The target is the hydrogenase maturation factor HypA from the PVC group of bacteria. The site is a helical surface bordered by loops, and the binder is a nanobody of 119 residues.

Target sequence: MHEVSICQSVIESLYRELSCRNIPPQRVTRVVLAVGALRQVVPDFMQEAFRMLTRDTELDHCELELKIVPVSLECSHCRRTFPCERPTFQCPGCGSEEIMIRGGDGIALESISVETGHPGEEDGRCDA

Starting nanobody: QVQLVESGGGLVQAGGSLRLSCAASGIISSIYLMGWYRQAPGKERELVAGIFSSSGFTYYADSVKGRFTISRDNAKNTVYLQMNSLKPEDTAVYYCAAGPGNFLGEKYWGQGTQVTVSS

A model of the two together, with the target as the first chain:
């Protein structure tokens, strides 16, 4: 996975959220990104890409925090969820091979930290 | 590598309108964000508006929301800033910016165009 492309998408998502909530980007101090383990990102490369894309912008002072989300599987037969600890695709409960990925394959903005605690926003509701 | 040429600045009365253009040339296929910054005398450069290449999503500084509109003509590799209801506080040098355009995270800047709003 190309860490620069991921960070570009993250930054666009961040601007969408800030615009919707009427928050100036220069007030953002930290962004927490939940990254699924299946994306196989290199944390140091993610940090370098983020710094490269935010340097000399309104987000110049914004820090990126990464949380790696482990892979979670779900059996389609018995609905049991379990971690992916071995290279096997069988349900440990019923033996079924009909397994789907439940978590650990996505990327999501988990939180945005903003300096100064007086949000003067009116509604704050964002409709798609 | 990437060259940005601004045009459309000038002197205008308060309440008037101007349209800025920024034509991009060179190796532009990797640019993900283009936009306009401004710098007034004695102030830091600030983002005015931006447009993302992937989605066309637009972003505006609070001070210009509802008055300024950014748009893009992909066929001409040109970005526009329509500025309406101009105020003396909008007086600044306006810079087109694009980037990053390569592995080194380089950003490209135009030479700037002066916008002066008289009261």

Every structure here, and every gain, loss or tie, is a computed estimate rather than a measurement. Numbering runs sequentially along each chain, without an antibody scheme. Each variant is made from and compared with the template, meaning the best design so far.

Ser54, in the binder's CDR2 loop, hydrogen-bonds to the target's Glu12. Is there any binding penalty for phenylalanine in place of Ser54? Yes, a penalty is predicted, and serine stays. The variant cannot be placed reliably on the target, perhaps because a bulky nonpolar ring cannot offer a carboxylate the hydrogen bond that a hydroxyl does.

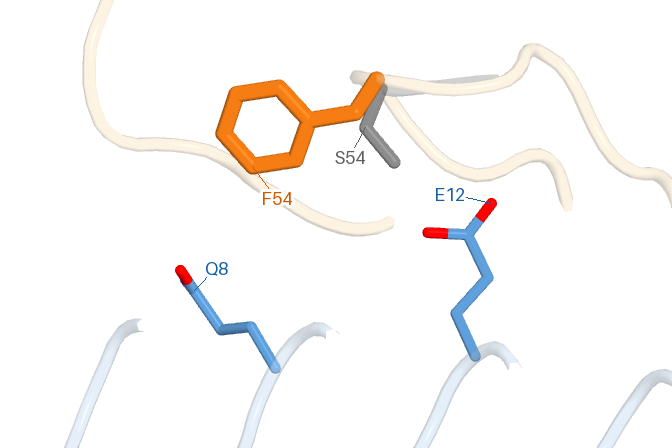
Phenylalanine (orange) in place of Ser54 (gray), with the target's Gln8 and Glu12 (blue). Each close-up shows one of several predicted models, with close polar atoms joined by dashes; the discussion ignores those that don't recur across predictions.

Pro100, in the binder's CDR3, rests against the target's Leu53. If we put serine in place of Pro100, does the binder hold on any differently? Yes, it is predicted to hold better, and this becomes the template. Ser100 only grazes Leu53, but contacts appear elsewhere: binder Gly101 hydrogen-bonds through its backbone to target Gln8, binder Lys65 bonds to the backbone of target Ser19, and binder Lys107 meets target Thr57. Removing proline's rigid ring may let the loop settle more favorably.

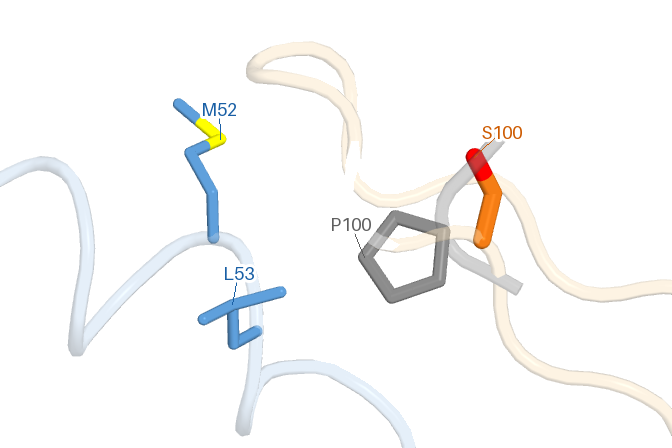
Serine in place of Pro100, with the target's Met52 and Leu53.

The binder's Ser53, in CDR2, makes no lasting contact with the target. What does isoleucine in place of Ser53 do to binding? It enhances predicted binding and is carried forward. Ile53 has no lasting contact either, although framework Tyr37 gains a hydrogen bond to target Glu58 and binder Tyr59 leaves target Pro25. The benefit is presumably indirect, perhaps through the shape of CDR2.

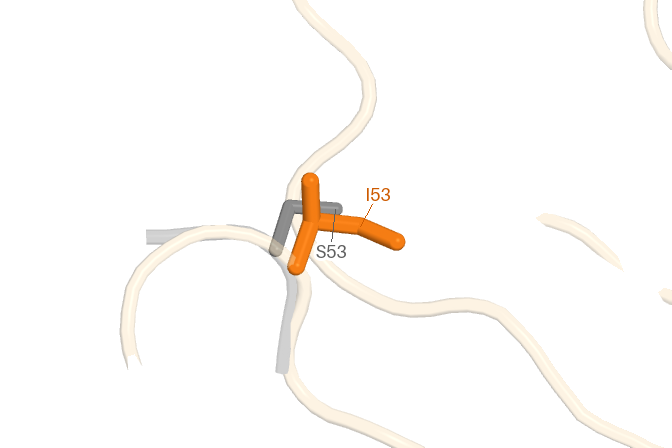
Isoleucine in place of Ser53, with no target residue near enough to draw.

Phe57, in CDR2, lies against the target's Tyr15 and Arg16. Does a variant with tyrosine in place of Phe57 outperform the template? No, it is predicted to underperform badly, with no dependable bound arrangement. Only a hydroxyl has been added, which suggests that this spot tolerates polar groups poorly.

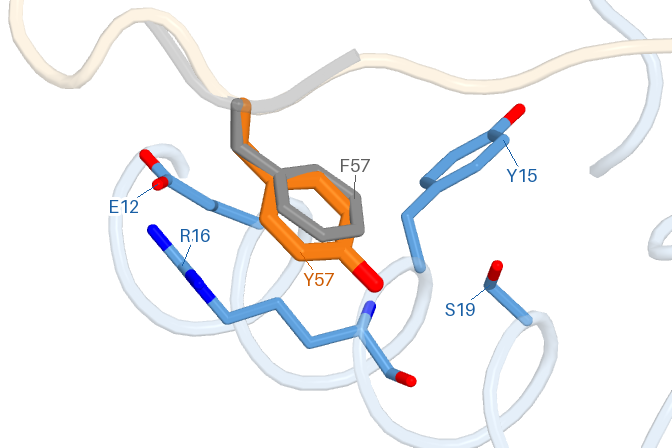
Tyrosine in place of Phe57, laid onto the template's pose beside target Glu12, Tyr15, Arg16 and Ser19.

Is asparagine in place of Phe57, the same ring that covers target Tyr15 and Arg16, deleterious to binding? Yes, severely so in the prediction, and phenylalanine stays. No convincing complex emerges. A short polar amide probably cannot supply the broad nonpolar face that suits a tyrosine ring and the long arm of an arginine.

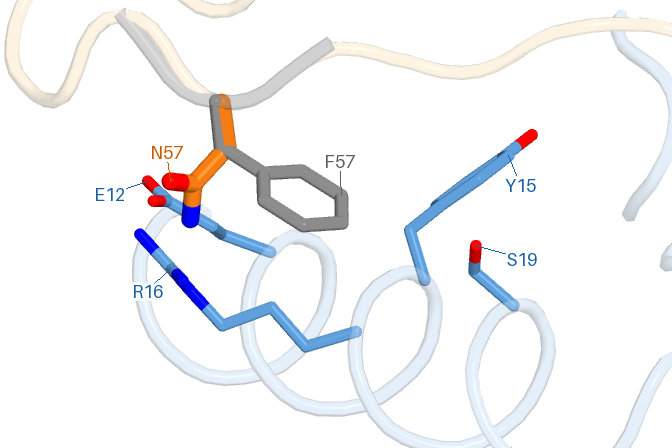
Asparagine in place of Phe57, laid onto the template's pose beside target Glu12, Tyr15, Arg16 and Ser19.

Ser55 in CDR2 hydrogen-bonds to target Glu12, while Phe103 in CDR3 leans on target Met1. Which way does affinity move with tyrosine in place of Ser55 and isoleucine in place of Phe103? Downward: predicted affinity drops steeply, and neither is kept. The binder's position becomes uncertain. Tyrosine may be too large to reproduce serine's bond, but the two replacements cannot be judged separately.

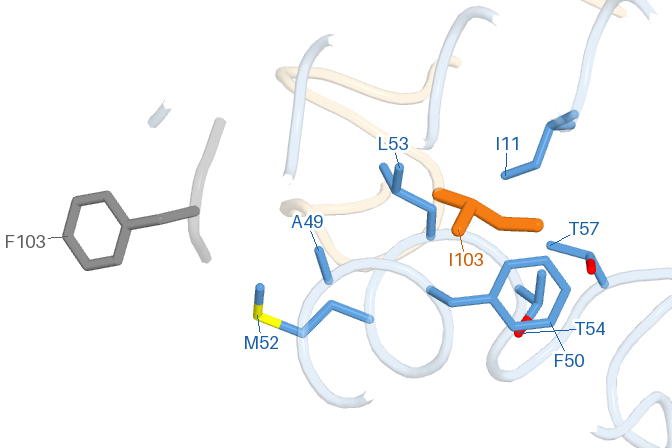
Isoleucine in place of Phe103, laid onto the template's pose, with target residues including Ile11, Met52 and Leu53.

Tyr59 in CDR2 sits against target Tyr15. Lys107 in CDR3 touches target Thr57 and hydrogen-bonds to the target backbone at Met52 and Arg55. Is there any penalty for leucine in place of Tyr59 together with tryptophan in place of Lys107? Yes, a heavy one is predicted, so the template stands. The variant finds no reliable fit. Losing the aromatic contact, losing the amine that serves backbone carbonyls, or both could be responsible.

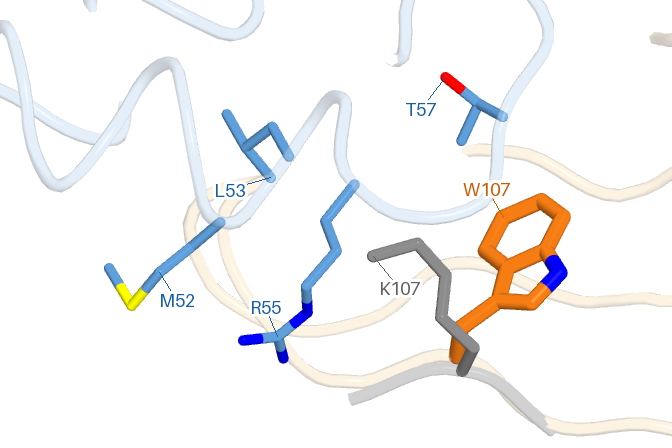
Tryptophan in place of Lys107, laid onto the template's pose beside target Met52, Leu53, Arg55 and Thr57.

In CDR3, Asn102 brushes target Val4 and Phe103 rests on target Met1. With tyrosine in place of both Asn102 and Phe103, does the binder's hold change? Yes, its predicted hold weakens, and the pair is dropped. Tyr102 finds no steady partner, Tyr103 only skims target Met52, and binder Gly101 loses its backbone bond to target Gln8. Together the replacements may shift the loop while offering little in return.

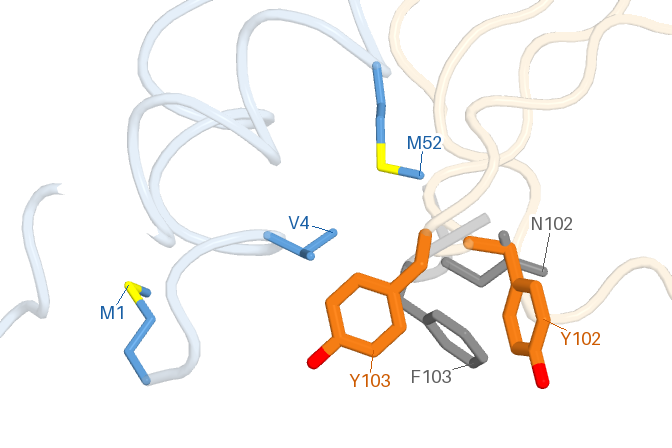
Tyrosines in place of Asn102 and Phe103, with the target's Met1, Val4 and Met52.

The template's Gly101, in CDR3, bonds to target Gln8 through its backbone. What does serine in place of Gly101 do to binding? It impairs computed binding, and glycine stays. Yet Ser101 both hydrogen-bonds to Gln8 and presses against it, and the backbone of binder Leu104 gains a bond to target Arg55. These contacts do not explain the loss.

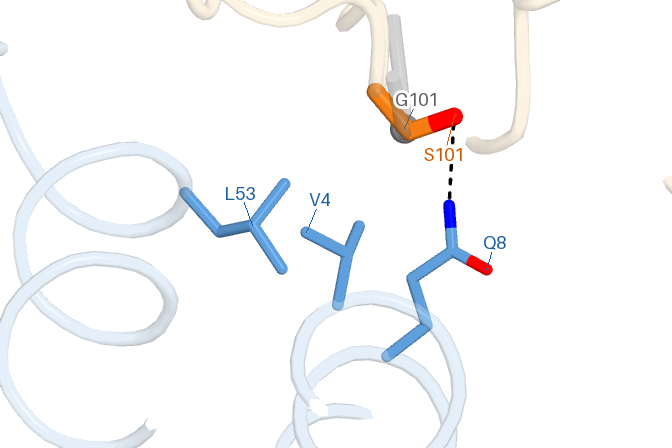
Serine in place of Gly101, with the target's Val4, Gln8 and Leu53.

Phe52, in CDR2, nestles against Ile11, Glu12 and Tyr15 on a target helix. Does tyrosine in place of Phe52 give a variant that outperforms the template? No, it falls far short in predicted binding and is discarded. No trustworthy complex forms. The ring probably sits too snugly to leave room or a bonding partner for an added hydroxyl.

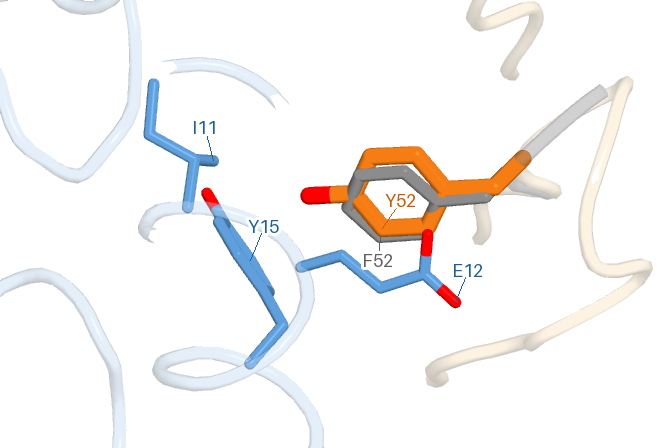
Tyrosine in place of Phe52, laid onto the template's pose beside target Ile11, Glu12 and Tyr15.

In CDR1, Tyr32 lies against target Gln8 and Leu53, while Leu33 has no steady target contact. Is tryptophan in place of Tyr32, with arginine in place of Leu33, deleterious? No, the pair is predicted to be advantageous, and both enter the template. Trp32 keeps the old contacts and adds target Ile11, and Arg33 lies against target Tyr15. Binder Gly101 loses its bond to target Gln8, as does binder Lys107 to the backbone of target Arg55. The larger ring may cover more nonpolar surface, and arginine pairs well with aromatic rings, but neither replacement can be credited alone.

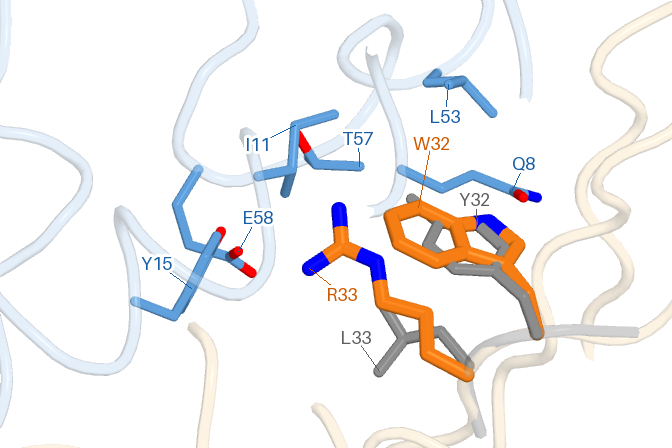
Tryptophan in place of Tyr32 and arginine in place of Leu33, with target residues including Gln8, Ile11, Tyr15 and Leu53.

The binder's Ser55 still hydrogen-bonds to target Glu12. In which direction does glutamate in place of Ser55 shift affinity? Sharply downward, by prediction, so serine remains. The variant has no well-defined position on the target. A longer side chain probably fits poorly here, and this one also brings negative charge toward another carboxylate.

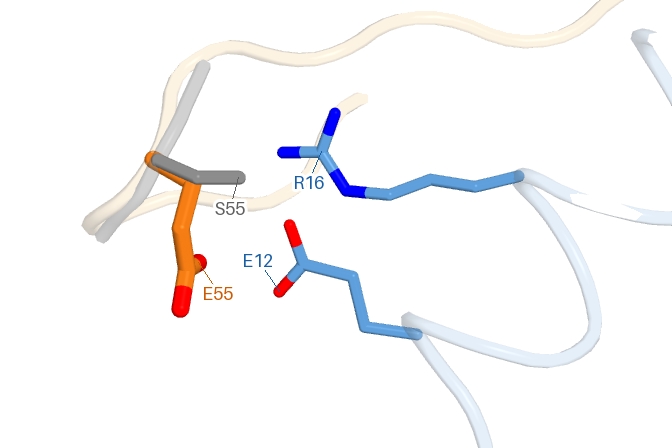
Glutamate in place of Ser55, laid onto the template's pose beside target Glu12 and Arg16.

In the present template, Gly101 only grazes target Val4, Gln8 and Leu53. Is there any penalty for serine in place of Gly101 in this setting? None is predicted, and no bonus either, so glycine stays. Ser101 hydrogen-bonds to Gln8 without evident benefit. The same replacement was harmful earlier, which suggests that its cost depends on the surrounding design.

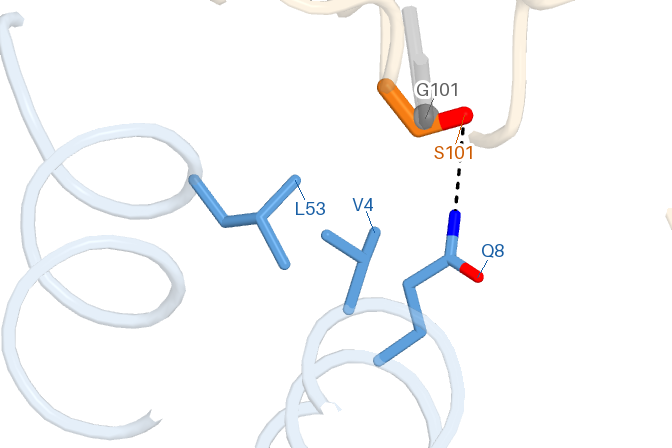
Serine in place of Gly101, beside target Val4, Gln8 and Leu53.

The binder's Ser100 lightly touches target Leu53. If we put threonine in place of Ser100, does the binder hold on any differently? Not really: the predicted hold is about the same, and serine is kept. Thr100 touches Leu53 just as lightly, and binder Phe103 regains contact with target Met1. This fits the idea that the earlier gain here comes from removing proline.

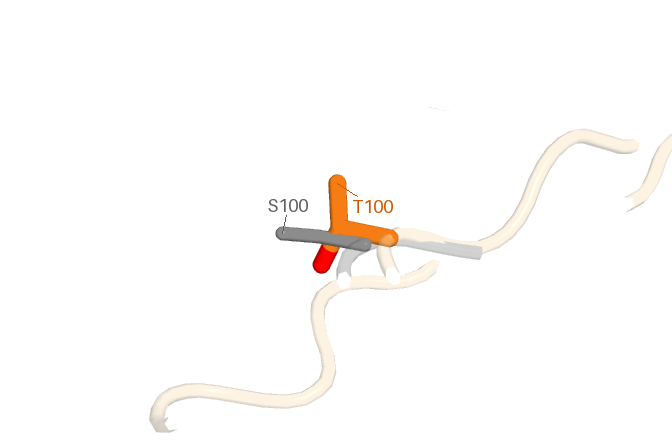
Threonine in place of Ser100, with no target residue near enough to draw.

The binder's Tyr59 continues to rest on target Tyr15. What does methionine in place of Tyr59 do to binding? It greatly impairs predicted binding and is rejected. No reliable arrangement is found. A flexible nonpolar chain seems a poor substitute for tyrosine's flat, hydroxyl-bearing ring, consistent with the paired variant that puts leucine here.

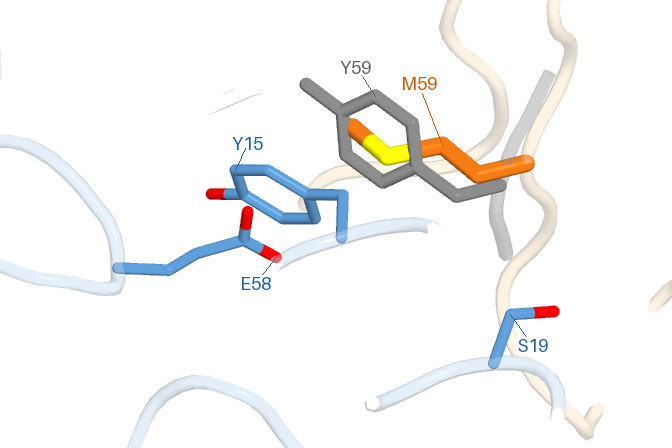
Methionine in place of Tyr59, with the target's Tyr15, Ser19 and Glu58.

Asn102, in CDR3, now makes glancing contact with target Met52. Does the variant with glycine in place of Asn102 outperform the template? No, they are predicted to perform alike, and asparagine stays. Gly102 keeps the same faint contact, so the amide side chain probably contributes little.

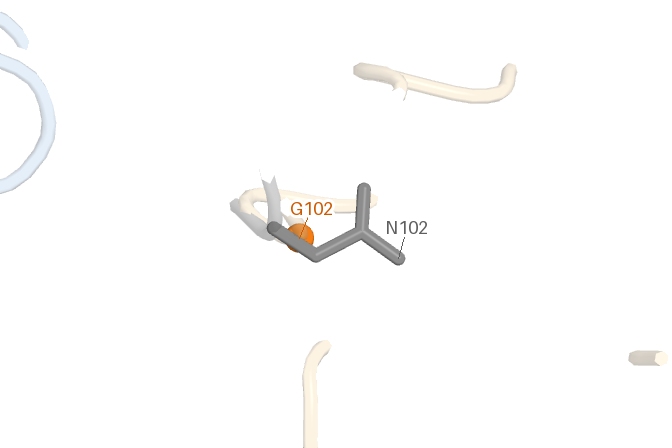
Glycine in place of Asn102, with no target residue close enough to show.

Leu104, also in CDR3, skims target Met52 and Arg55. Is glutamine in place of Leu104 deleterious? No, it is computed to be neutral, and the template is unchanged. Gln104 hydrogen-bonds to Arg55 through its own backbone, an interaction that does not require glutamine. The side chain likely matters little at this edge of the interface.

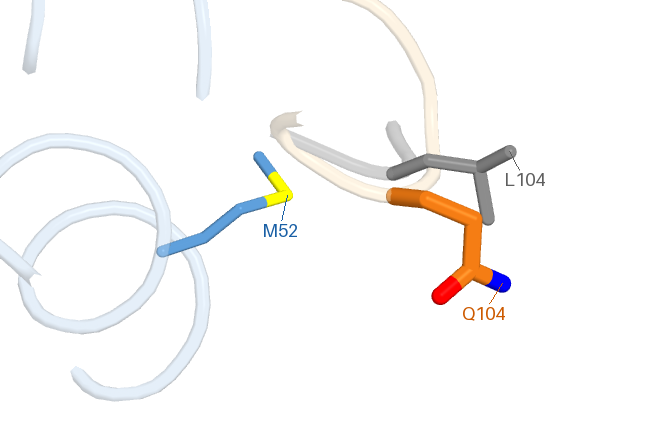
Glutamine in place of Leu104, with the target's Met52.

The best design overall carries tryptophan in place of Tyr32, arginine in place of Leu33, isoleucine in place of Ser53 and serine in place of Pro100. It is predicted to bind far better than the starting nanobody, although confidence in its modelled interface is only moderate.

Final sequence: QVQLVESGGGLVQAGGSLRLSCAASGIISSIWRMGWYRQAPGKERELVAGIFISSGFTYYADSVKGRFTISRDNAKNTVYLQMNSLKPEDTAVYYCAAGSGNFLGEKYWGQGTQVTVSS

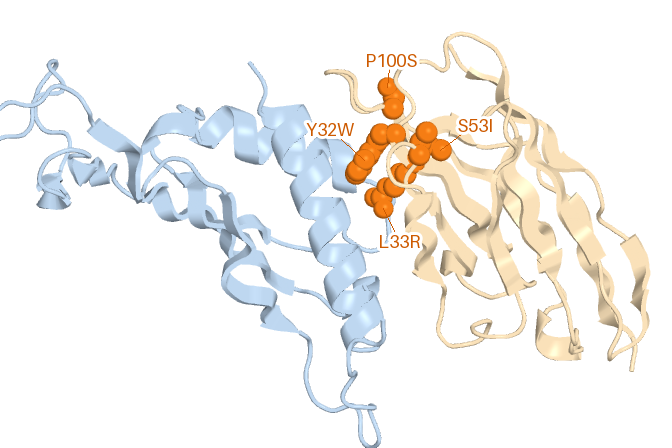
The whole final complex, with the target pale blue, the binder pale orange and the side chains that differ from the start as orange spheres.

What, then, does this target want from a binder? The predictions favor aromatic side chains gathered around target Tyr15: phenylalanine at binder positions 52 and 57, and tyrosine at 59. Near target Glu12 they favor small hydroxyl-bearing residues, the serines at 54 and 55. In CDR1 they favor Trp32 and Arg33 as a pair, covering target Gln8, Ile11, Tyr15 and Leu53. Around this core, framework Tyr37 and Leu47 meet target Glu58, binder Lys65 bonds to target Asn22, and binder Lys107 bonds to the backbone of target Asp56, though none of these is tested alone.

The predictions also favor isoleucine at binder position 53 and serine or threonine over proline at 100, despite little direct contact. They argue against polar groups on the side chains at 52 and 57, a flexible chain at 59, a bulky ring at 54 and an acid at 55. Extra hydrogen bonds from binder positions 101 and 104 bring no predicted gain, so a new contact alone is not a reason to keep a replacement.